Side chain replacements in a nanobody against a YlbF family regulator

The surface this nanobody covered on its target, a bacterial YlbF family regulator, was made of helices, with hydrophobic side chains lying among glutamines and arginines. All structures and binding outcomes here were predicted by computation, and none came from an experiment.

Target sequence: MNTDSVTLSPQLLAATEALAANLHQSEPFVLYRQAHDLLEADAQAQALRRQLSEAQAEVRMRQARGEVTQGDMDHLRTLHRVVQANRVILDYARTQQFAVDYLREVNREISELLGVDFASLARRPGCC

Starting nanobody: EVQLVESGGGLVQPGGSLRLSCAASGFTVTFDKDSWVRQAPGKGLEWVSYINLDGSTINYADSVKGRFTISRDNSKNTLYLQMNSLRAEDTASYYCAREYLALSWFLVWGQGTLVTVSS

A model of the two together, with the target as the first chain:
């Protein structure tokens, strides 16, 4: 059965649209979008992301062969420090966490008013 | 800078129990896709167990099923591994590996804690 035909009342749709607009314009979401755009445009940050991803993949490949050394792990730890020191990456991580915390608070308020865990009930079947 | 610190390792007799903890220091972040990984002397890394953010997905390596229990306490931002019925072959350095929710490509490893199981 396809449920795509479920229609919200005009009043509920308007309230939903107002909530989304307020979230979109809220400080957490504005900061998060700005940090995201800066991250995507920053060549140094993207190069560090690639370097860490490649080092992690190499360690996984060596792990399958029983060849991981302490030197390999020290290299990863060094890259972790460099990545965490990159201001663009760090700001993105911090602002995303801020937005996540904000959404959790919104869900808490809605859930209290409804008497159920709103986000859990709305989760798509079979999704993560 | 976020660092992961494992604790709870030590020397234990076969059949004994230990509880490992993995605490995060630095600024507060949410982790998803947490793992315990171990490395026995002279061997490669072995994934031991996995847990996601809300605990809805938990997996264990066959070698530890029924003996080890992974858990997390999100209010303390801490990952745990309860190890029961320990055997000599469980002797290893145990590492936690935690992925930032915000940066799904960024997996942070701890320094490790040594577990030795011997008479």
């Amino acid at each position: 059965m396809n449920t795509d035909s479920v229609t919200l009342s005009p009043q509920l749709l308007a309230a939903t649209e107002a909530l989304a607009a307020n979230l979109h314009q809220s400080e957490p979401f504005v900061l998060y979008r700005q940090a995201h755009d800066l991250l995507e445009a920053d060549a140094q940050a993207q190069a560090l992301r690639r370097q860490l991803s490649e080092a992690q993949a190499e360690v996984r490949m060596r792990q399958a062969r029983g060849e991981v050394t302490q030197g390999d792990m020290d290299h990863l730890r060094t890259l972790h420090r460099v990545v965490q020191a990159n201001r663009v990456i760090l700001d993105y991580a911090r602002t995303q966490q801020f937005a996540v915390d904000y959404l959790r608070e919104v869900n808490r308020e809605i859930s209290e008013l409804l008497g159920v865990d709103f986000a859990s009930l709305a989760r798509r079947p079979g999704c993560c | 800078e976020v660092q992961l610190v494992e604790s709870g390792g030590g020397l234990v007799q076969p059949g004994g129990s230990l509880r490992l903890s993995c605490a995060a220091s630095g600024f507060t972040v949410t982790f998803d896709k947490d793992s315990w990984v171990r490395q026995a002397p002279g061997k490669g890394l072995e994934w031991v167990s996995y847990i996601n953010l809300d605990g809805s997905t938990i997996n264990y390596a066959d070698s530890v099923k029924g003996r080890f229990t992974i858990s997390r306490d999100n209010s303390k931002n801490t990952l745990y591994l309860q190890m029961n019925s320990l055997r000599a072959e469980d002797t290893a350095s145990y590492y936690c590996a935690r992925e930032y929710l915000a940066l799904s490509w960024f997996l942070v490893w701890g320094q490790g804690t040594l577990v030795t199981v011997s008479s």

Numbering is sequential along each chain and follows no antibody scheme. Each variant was made from the running best, initially the starting nanobody, and compared with it.

The first variant combined F27W and T28S in CDR1 with A102Y in CDR3. Phe27 had rested on target Leu90 and Arg94, Thr28 had grazed target Gln97, and Ala102 had met target Gln96 through packing and a backbone hydrogen bond. This variant was predicted to bind better and became the running best. Trp27 and Ser28 kept the same partners, while Tyr102 lay against target Gln96 and Val100 and hydrogen bonded to Arg104. The pose shifted: binder Tyr100 traded its bond to target Gln84 for bonds to the backbone of Ala93 and Gln97, and binder Asp54 lost its salt bridge to target Arg123. Tyrosine's longer reach at 102 may have helped, though no replacement was tested alone.

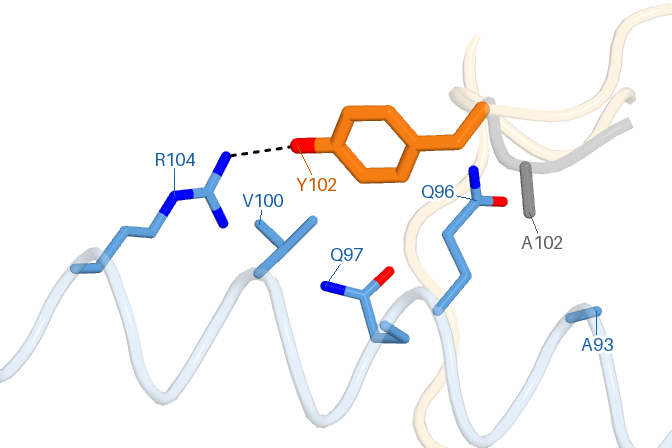
A102Y, with the old side chain in gray, the new one in orange, and target residues including Gln96, Val100 and Arg104 in blue. These views use one predicted model apiece and draw its polar contacts as dashes; the text counts only contacts that most of the models share.

Next came T30D, Y100S and Y102A. Thr30 had hydrogen bonded to target Gln97, and the two tyrosines had covered the target helix from Ala93 to Arg104. Predicted binding was about the same, so the running best stayed. Ser100 had no stable partner and Ala102 only brushed the surface, but in a shifted pose Asp30 kept the bonds to target Gln97 and formed a salt bridge with Arg104, despite the like charge of Asp101 nearby. That bridge and new packing elsewhere may have offset the missing rings.

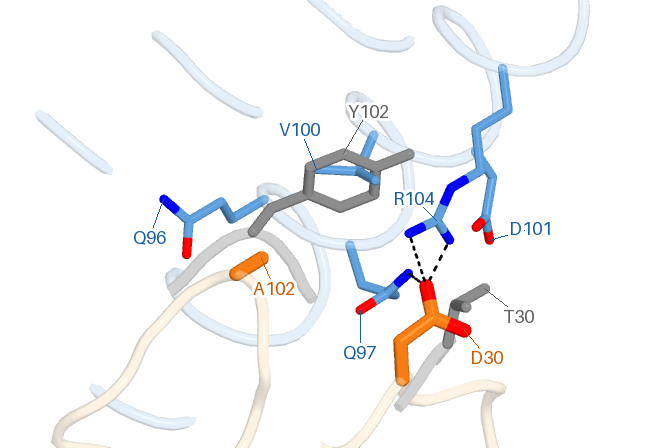
T30D and Y102A beside target Gln97, Val100, Asp101 and Arg104.

Another variant carried V29H, Y100H and W105Q. Val29 had lightly touched target Gln97, Tyr100 had bonded to the target backbone, and Trp105 had nestled against target Arg49, Val83 and Ile89. The set was expected to hurt badly and was dropped. No reliable pose emerged, so new contacts could not be read, but putting a polar amide where an indole had covered hydrophobic residues was a plausible cause.

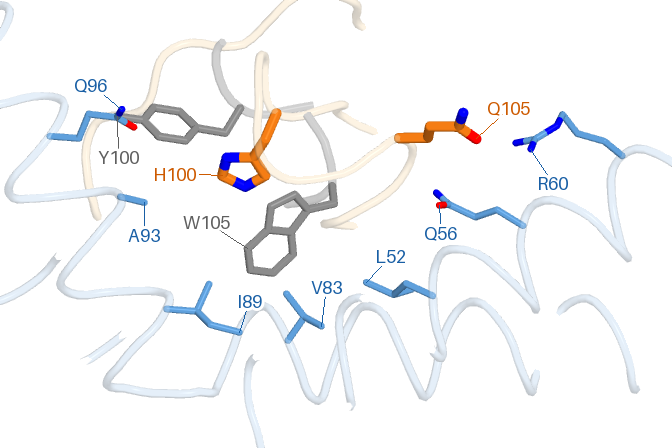
W105Q and Y100H laid onto the earlier design's pose, near target Val83, Ile89, Ala93 and Gln96.

V29K and L107N changed the valine at the edge of target Gln97 and a leucine that had leaned on target His80. The pair was predicted to bind worse and was not kept. Its placement was uncertain, leaving open whether the new charge or the loss of leucine's nonpolar surface was responsible.

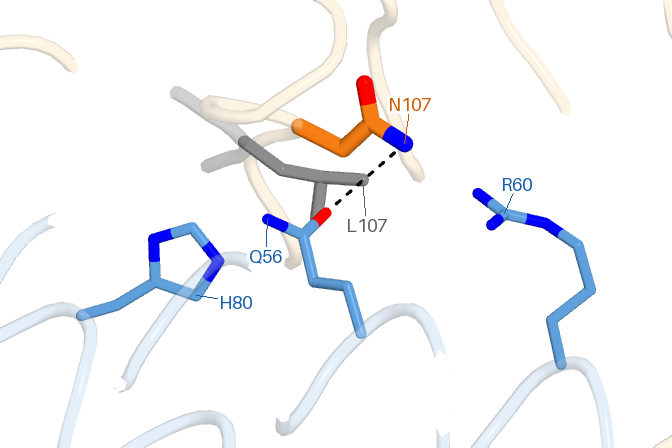
L107N with target Gln56, Arg60 and His80.

W27Q was paired with Y102F. Trp27 had covered target Leu90 and Arg94, while Tyr102 had touched target Gln96 and Val100 and bonded to Arg104. Binding was predicted to be far worse, and the running best stood. There was no dependable structure to inspect. Chemically, the variant gave up both a broad aromatic face and a hydrogen bonding hydroxyl, and either could have mattered.

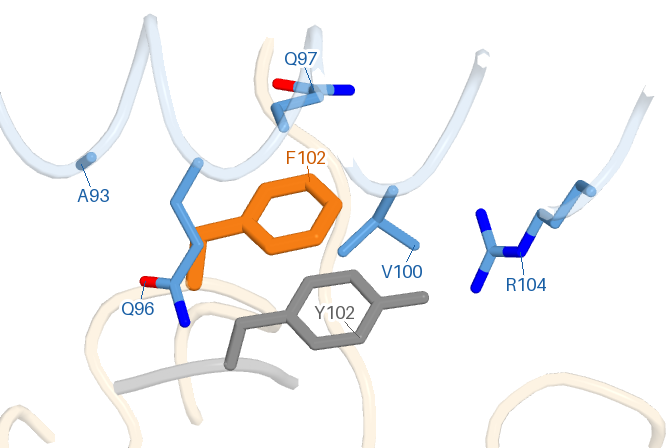
Y102F near target Gln96, Val100 and Arg104.

Y100D and L107R introduced charges where Tyr100 had met target Ala93 and Gln97 and Leu107 had met target His80. These replacements were expected to hurt a great deal and were discarded. The complex could not be modelled with confidence. Charged groups are costly to strip of water, which may have made them poor substitutes at these packing positions.

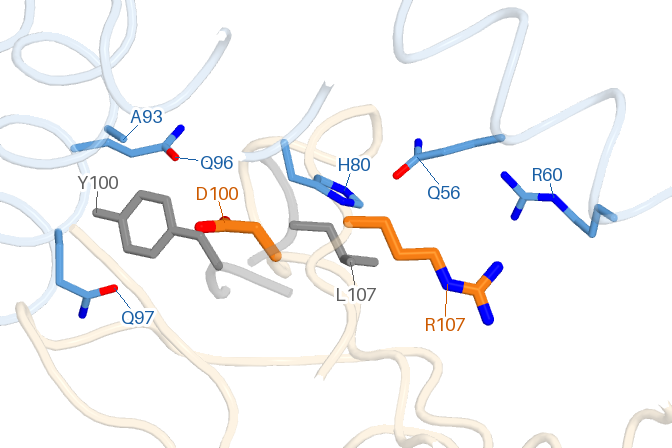
L107R and Y100D with target Arg60, His80, Ala93 and Gln97.

T30H came with W105Q, altering the threonine bonded to target Gln97 and the tryptophan seated on target Arg49, Val83 and Ile89. The variant was predicted to bind far worse and was set aside. It yielded no trustworthy pose. Since both variants containing Gln105 had fared this way, suspicion fell on the loss of tryptophan, although neither isolated it.

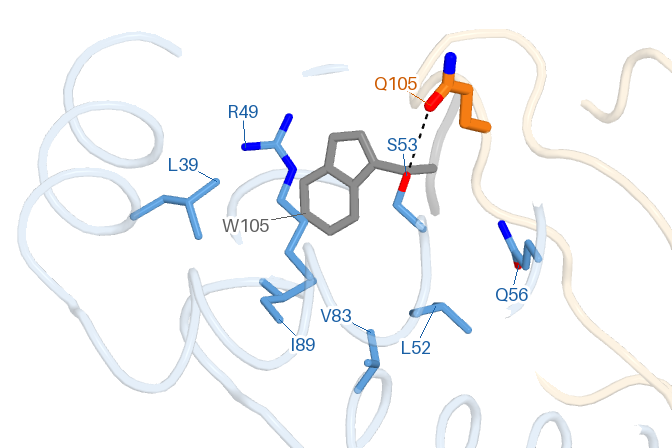
W105Q among target Arg49, Leu52, Val83 and Ile89.

The combination T30D, Y102A and L107E followed. Thr30 had bonded to target Gln97, Tyr102 had spanned target Gln96, Val100 and Arg104, and Leu107 had rested on target His80. Together they were expected to hurt, and none was kept. Asp30 again paired with target Arg104, Ala102 contacted target Gln96, and Glu107 made backbone hydrogen bonds to target Gln56 and His80. Binder Tyr100, however, lost its bonds to the target backbone. The new polar contacts apparently did not repay that loss and the reduced packing.

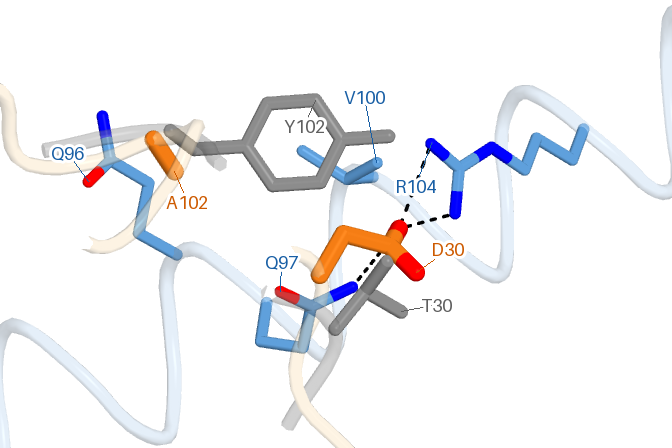
T30D and Y102A alongside target Gln96, Gln97, Val100 and Arg104.

V108N was a single replacement of a CDR3 valine that had sat against target Gln84. It was predicted to bind worse, so valine stayed. Asn108 only skimmed target His80, and binder Val2, Thr30 and Tyr100 lost hydrogen bonds, although some packing appeared elsewhere. The position seemed to prefer a nonpolar side chain even opposite a glutamine, whose methylene groups offer a surface to pack against.

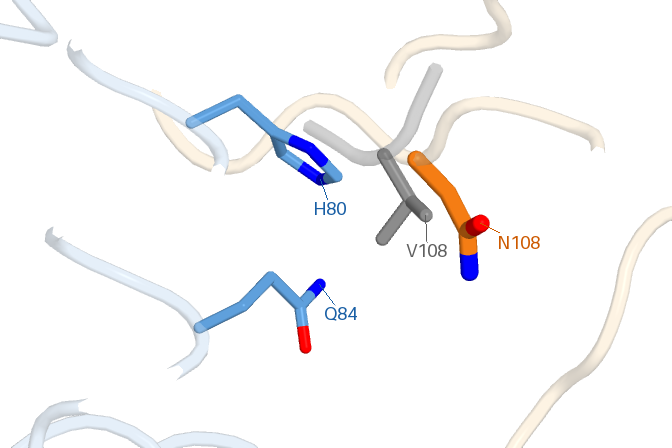
V108N next to target His80 and Gln84.

W105Y, also made alone, exchanged the aromatic residue lying on target Arg49, Val83 and Ile89. This was expected to hurt severely and was rejected. No convincing pose remained, but the effect could now be assigned to position 105. Tyrosine is smaller than tryptophan and ends in a hydroxyl, so it probably could not cover this largely hydrophobic patch in the same way.

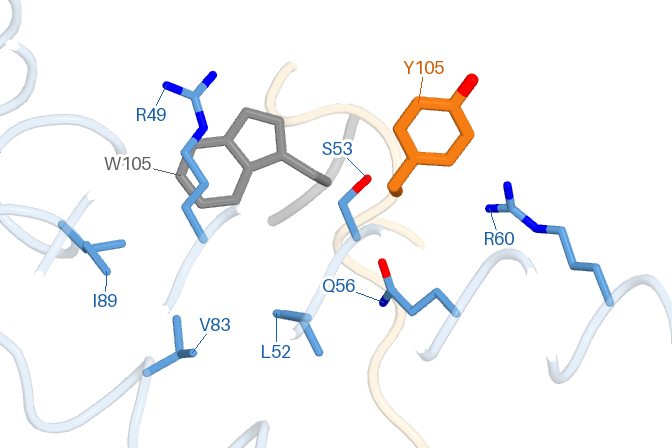
W105Y with target Arg49, Leu52, Gln56, Val83 and Ile89.

Y102L, F106Y and V108H all fell in CDR3. Tyr102 had reached target Arg104, Phe106 had lain across target Val83, Gln84, Ile89 and Ala93, and Val108 had touched target Gln84. The resulting nanobody was predicted to bind worse and went no further. Leu102 still contacted target Gln96 and Val100 but made no bond to Arg104, Tyr106 kept most of its packing and hydrogen bonded to target Gln84, and His108 made only glancing contact. The pose moved, with binder Ser28 gaining backbone bonds as Thr30 lost its bonds to target Gln97. The cost may have been spread over several positions.

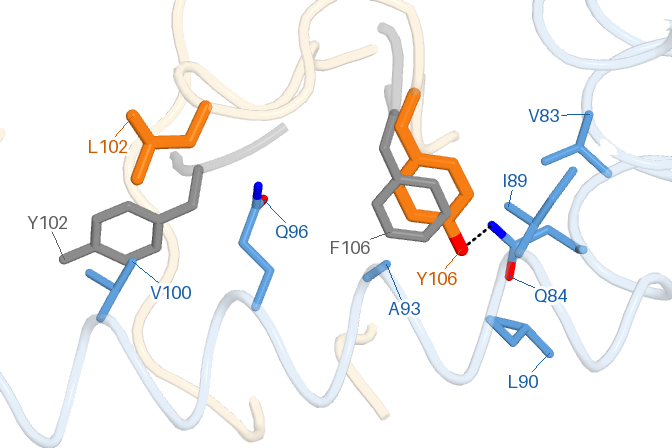
F106Y and Y102L against target Val83, Gln84, Ile89, Gln96 and Val100.

W27F, Y100P and Y102A restored two starting residues and put a proline in CDR3. Trp27 had lain on target Leu90 and Arg94, with the tyrosines farther along that helix. The changes were expected to hurt, and the running best was retained. Phe27 packed against target Leu90, Ala93 and Arg94, and Ala102 against target Gln96, but Pro100 found no lasting contact. Some starting contacts returned, yet probably too little made up for the tyrosines, whose removal had been tolerated in the variant with Asp30 and Ser100.

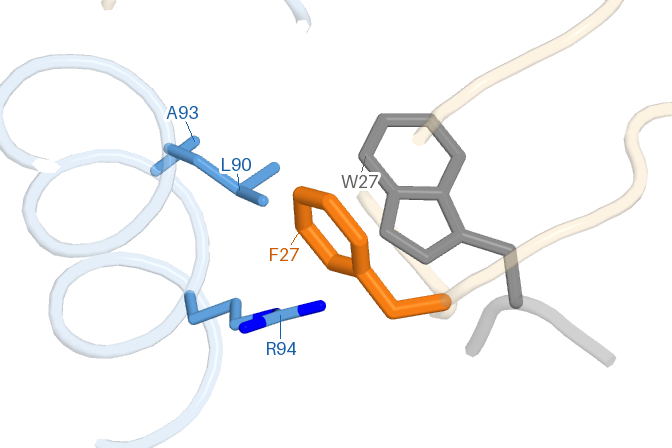
W27F beside target Leu90, Ala93 and Arg94.

In the variant with W27Y, S28G and Y100E, the old residues had respectively covered target Leu90 and Arg94, grazed Gln97, and bonded to the backbone of Ala93 and Gln97. It was predicted to bind much worse and was abandoned. Without a credible pose the cause stayed unclear, though both variants with an acid at 100 had now fared very poorly. Glycine might also have loosened CDR1.

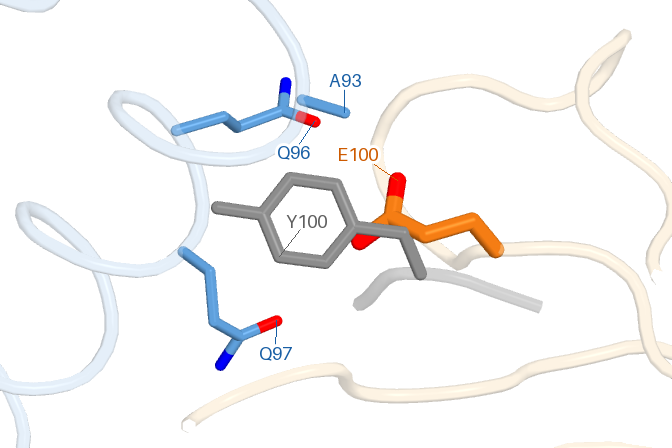
Y100E near target Ala93, Gln96 and Gln97.

Y102F and V108A trimmed the tyrosine bonded to target Arg104 and the valine resting on target Gln84. The pair was expected to hurt greatly and was not carried forward. No binding arrangement was well supported. Phe102 had now appeared in two large setbacks, but alanine there had once been tolerated, so the missing hydroxyl was at most a partial explanation. Reduced packing at 108 may have contributed.

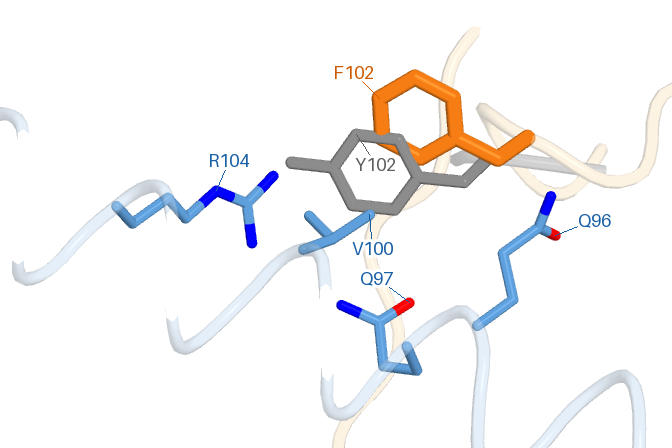
Y102F with target Gln96, Gln97, Val100 and Arg104.

V108F changed only the valine against target Gln84. This variant was predicted to bind better and became the running best. Phe108 kept that contact, binder Trp27 gained packing on target Gln97, and binder Leu103 gained packing on target Ala93, while binder Val2 lost its backbone bond to target Gln84. Set beside V108N, the result suggested that a larger nonpolar side chain filled this space better and helped the neighboring loops settle.

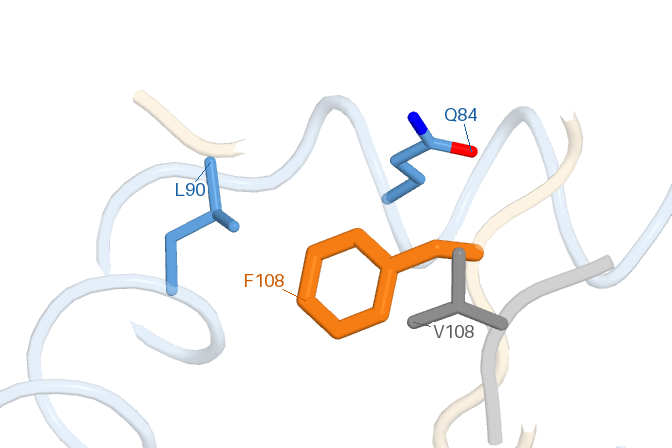
V108F beside target Gln84 and Leu90.

On that background came T30W, Y100M and W105F. Thr30 had bonded to target Gln97, Tyr100 to target Ala93, Gln96 and Gln97, and Trp105 had covered target Arg49, Leu52, Val83 and Ile89. Far worse binding was predicted, and the set was dropped. Trp30 bonded to target Asp101 and leaned on Arg104, while Met100 kept some packing without tyrosine's hydrogen bonds. Phe105 touched target Arg49 and Leu52 but no longer Val83 or Ile89. That shorter reach fitted the W105Y result, although the other replacements could have shared the blame.

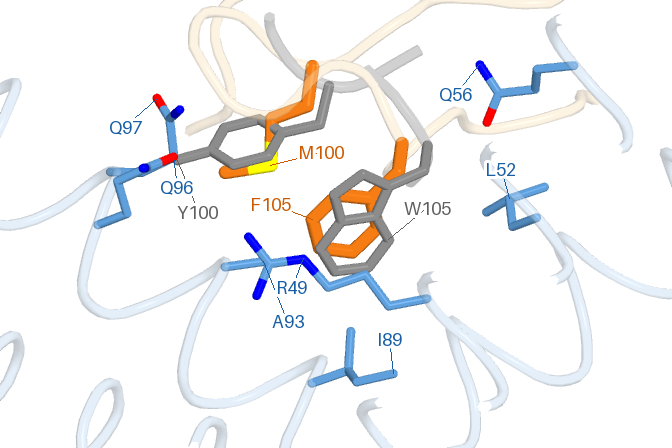
W105F and Y100M with target Arg49, Leu52, Ile89, Ala93 and Gln97.

T30R and S104T replaced the threonine bonded to target Gln97 and a CDR3 serine that had made a backbone hydrogen bond to target Gln56. They were expected to help, and both entered the running best. Arg30 kept the backbone bond to target Gln97, packed against it and formed a salt bridge with target Asp101, though it lay near the like charge of Arg104. Thr104 scarcely met target Gln56, and binder Ser28 gained a backbone bond to target Gln97. The contacts made arginine the likelier contributor, but the two were never separated.

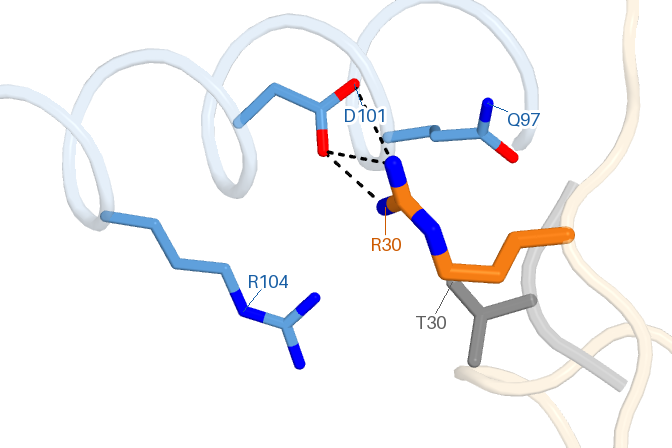
T30R with target Gln97, Asp101 and Arg104.

L107M exchanged the leucine lying against target His80. It was expected to make essentially no difference, so leucine was kept. Met107 rested on the same histidine, suggesting that a nonpolar side chain of similar size could do the same job.

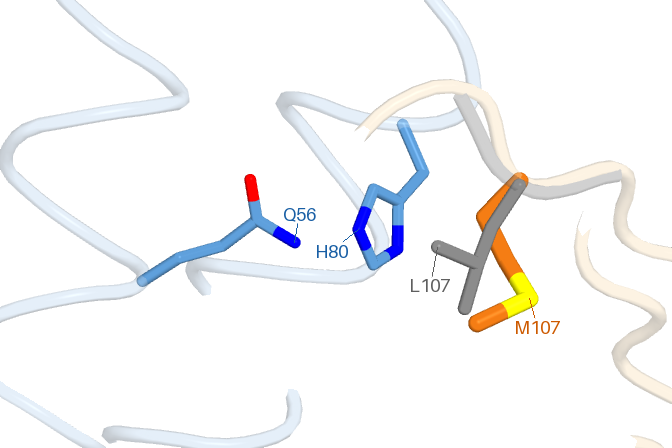
L107M near target Gln56 and His80.

The best design overall carried F27W, T28S, T30R, A102Y, S104T and V108F. It was predicted to bind far better than the starting nanobody, with moderate confidence in the modelled interface.

Final nanobody: EVQLVESGGGLVQPGGSLRLSCAASGWSVRFDKDSWVRQAPGKGLEWVSYINLDGSTINYADSVKGRFTISRDNSKNTLYLQMNSLRAEDTASYYCAREYLYLTWFLFWGQGTLVTVSS

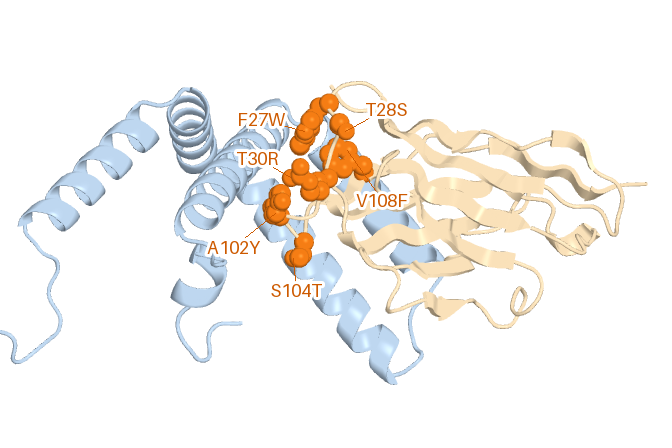
The whole final complex, with the target in pale blue, the binder in pale orange, and side chains that differ from the start as orange spheres.

Against this target, the predictions favored large aromatic side chains spread over the helices. The clearest cases were binder Trp105, which covered target Arg49, Leu52, Val83 and Ile89, and binder Phe108, which lay on target Gln84 and Leu90. Between them in CDR3, Phe106 covered target Val83, Gln84, Ile89, Leu90 and Ala93, and either leucine or methionine at 107 suited target His80. In CDR1, Trp27 packed along target Leu90, Ala93, Arg94 and Gln97. Framework residues Val37, Leu45, Trp47 and Trp109 added packing around target Met73 and Arg77 but were never varied.

Toward the polar end of the site, from target Gln96 to Arg104, the predictions favored side chains that both packed and made polar bonds: tyrosines at binder positions 100 and 102 and arginine at 30. That evidence came from combined replacements, and one variant with Asp30 held level without either tyrosine. The changes most clearly disfavored were a smaller ring at 105 and a small polar residue at 108. Acids at 100, polar or charged residues at 107, and phenylalanine at 102 also appeared only in variants predicted to bind worse, though always alongside other replacements.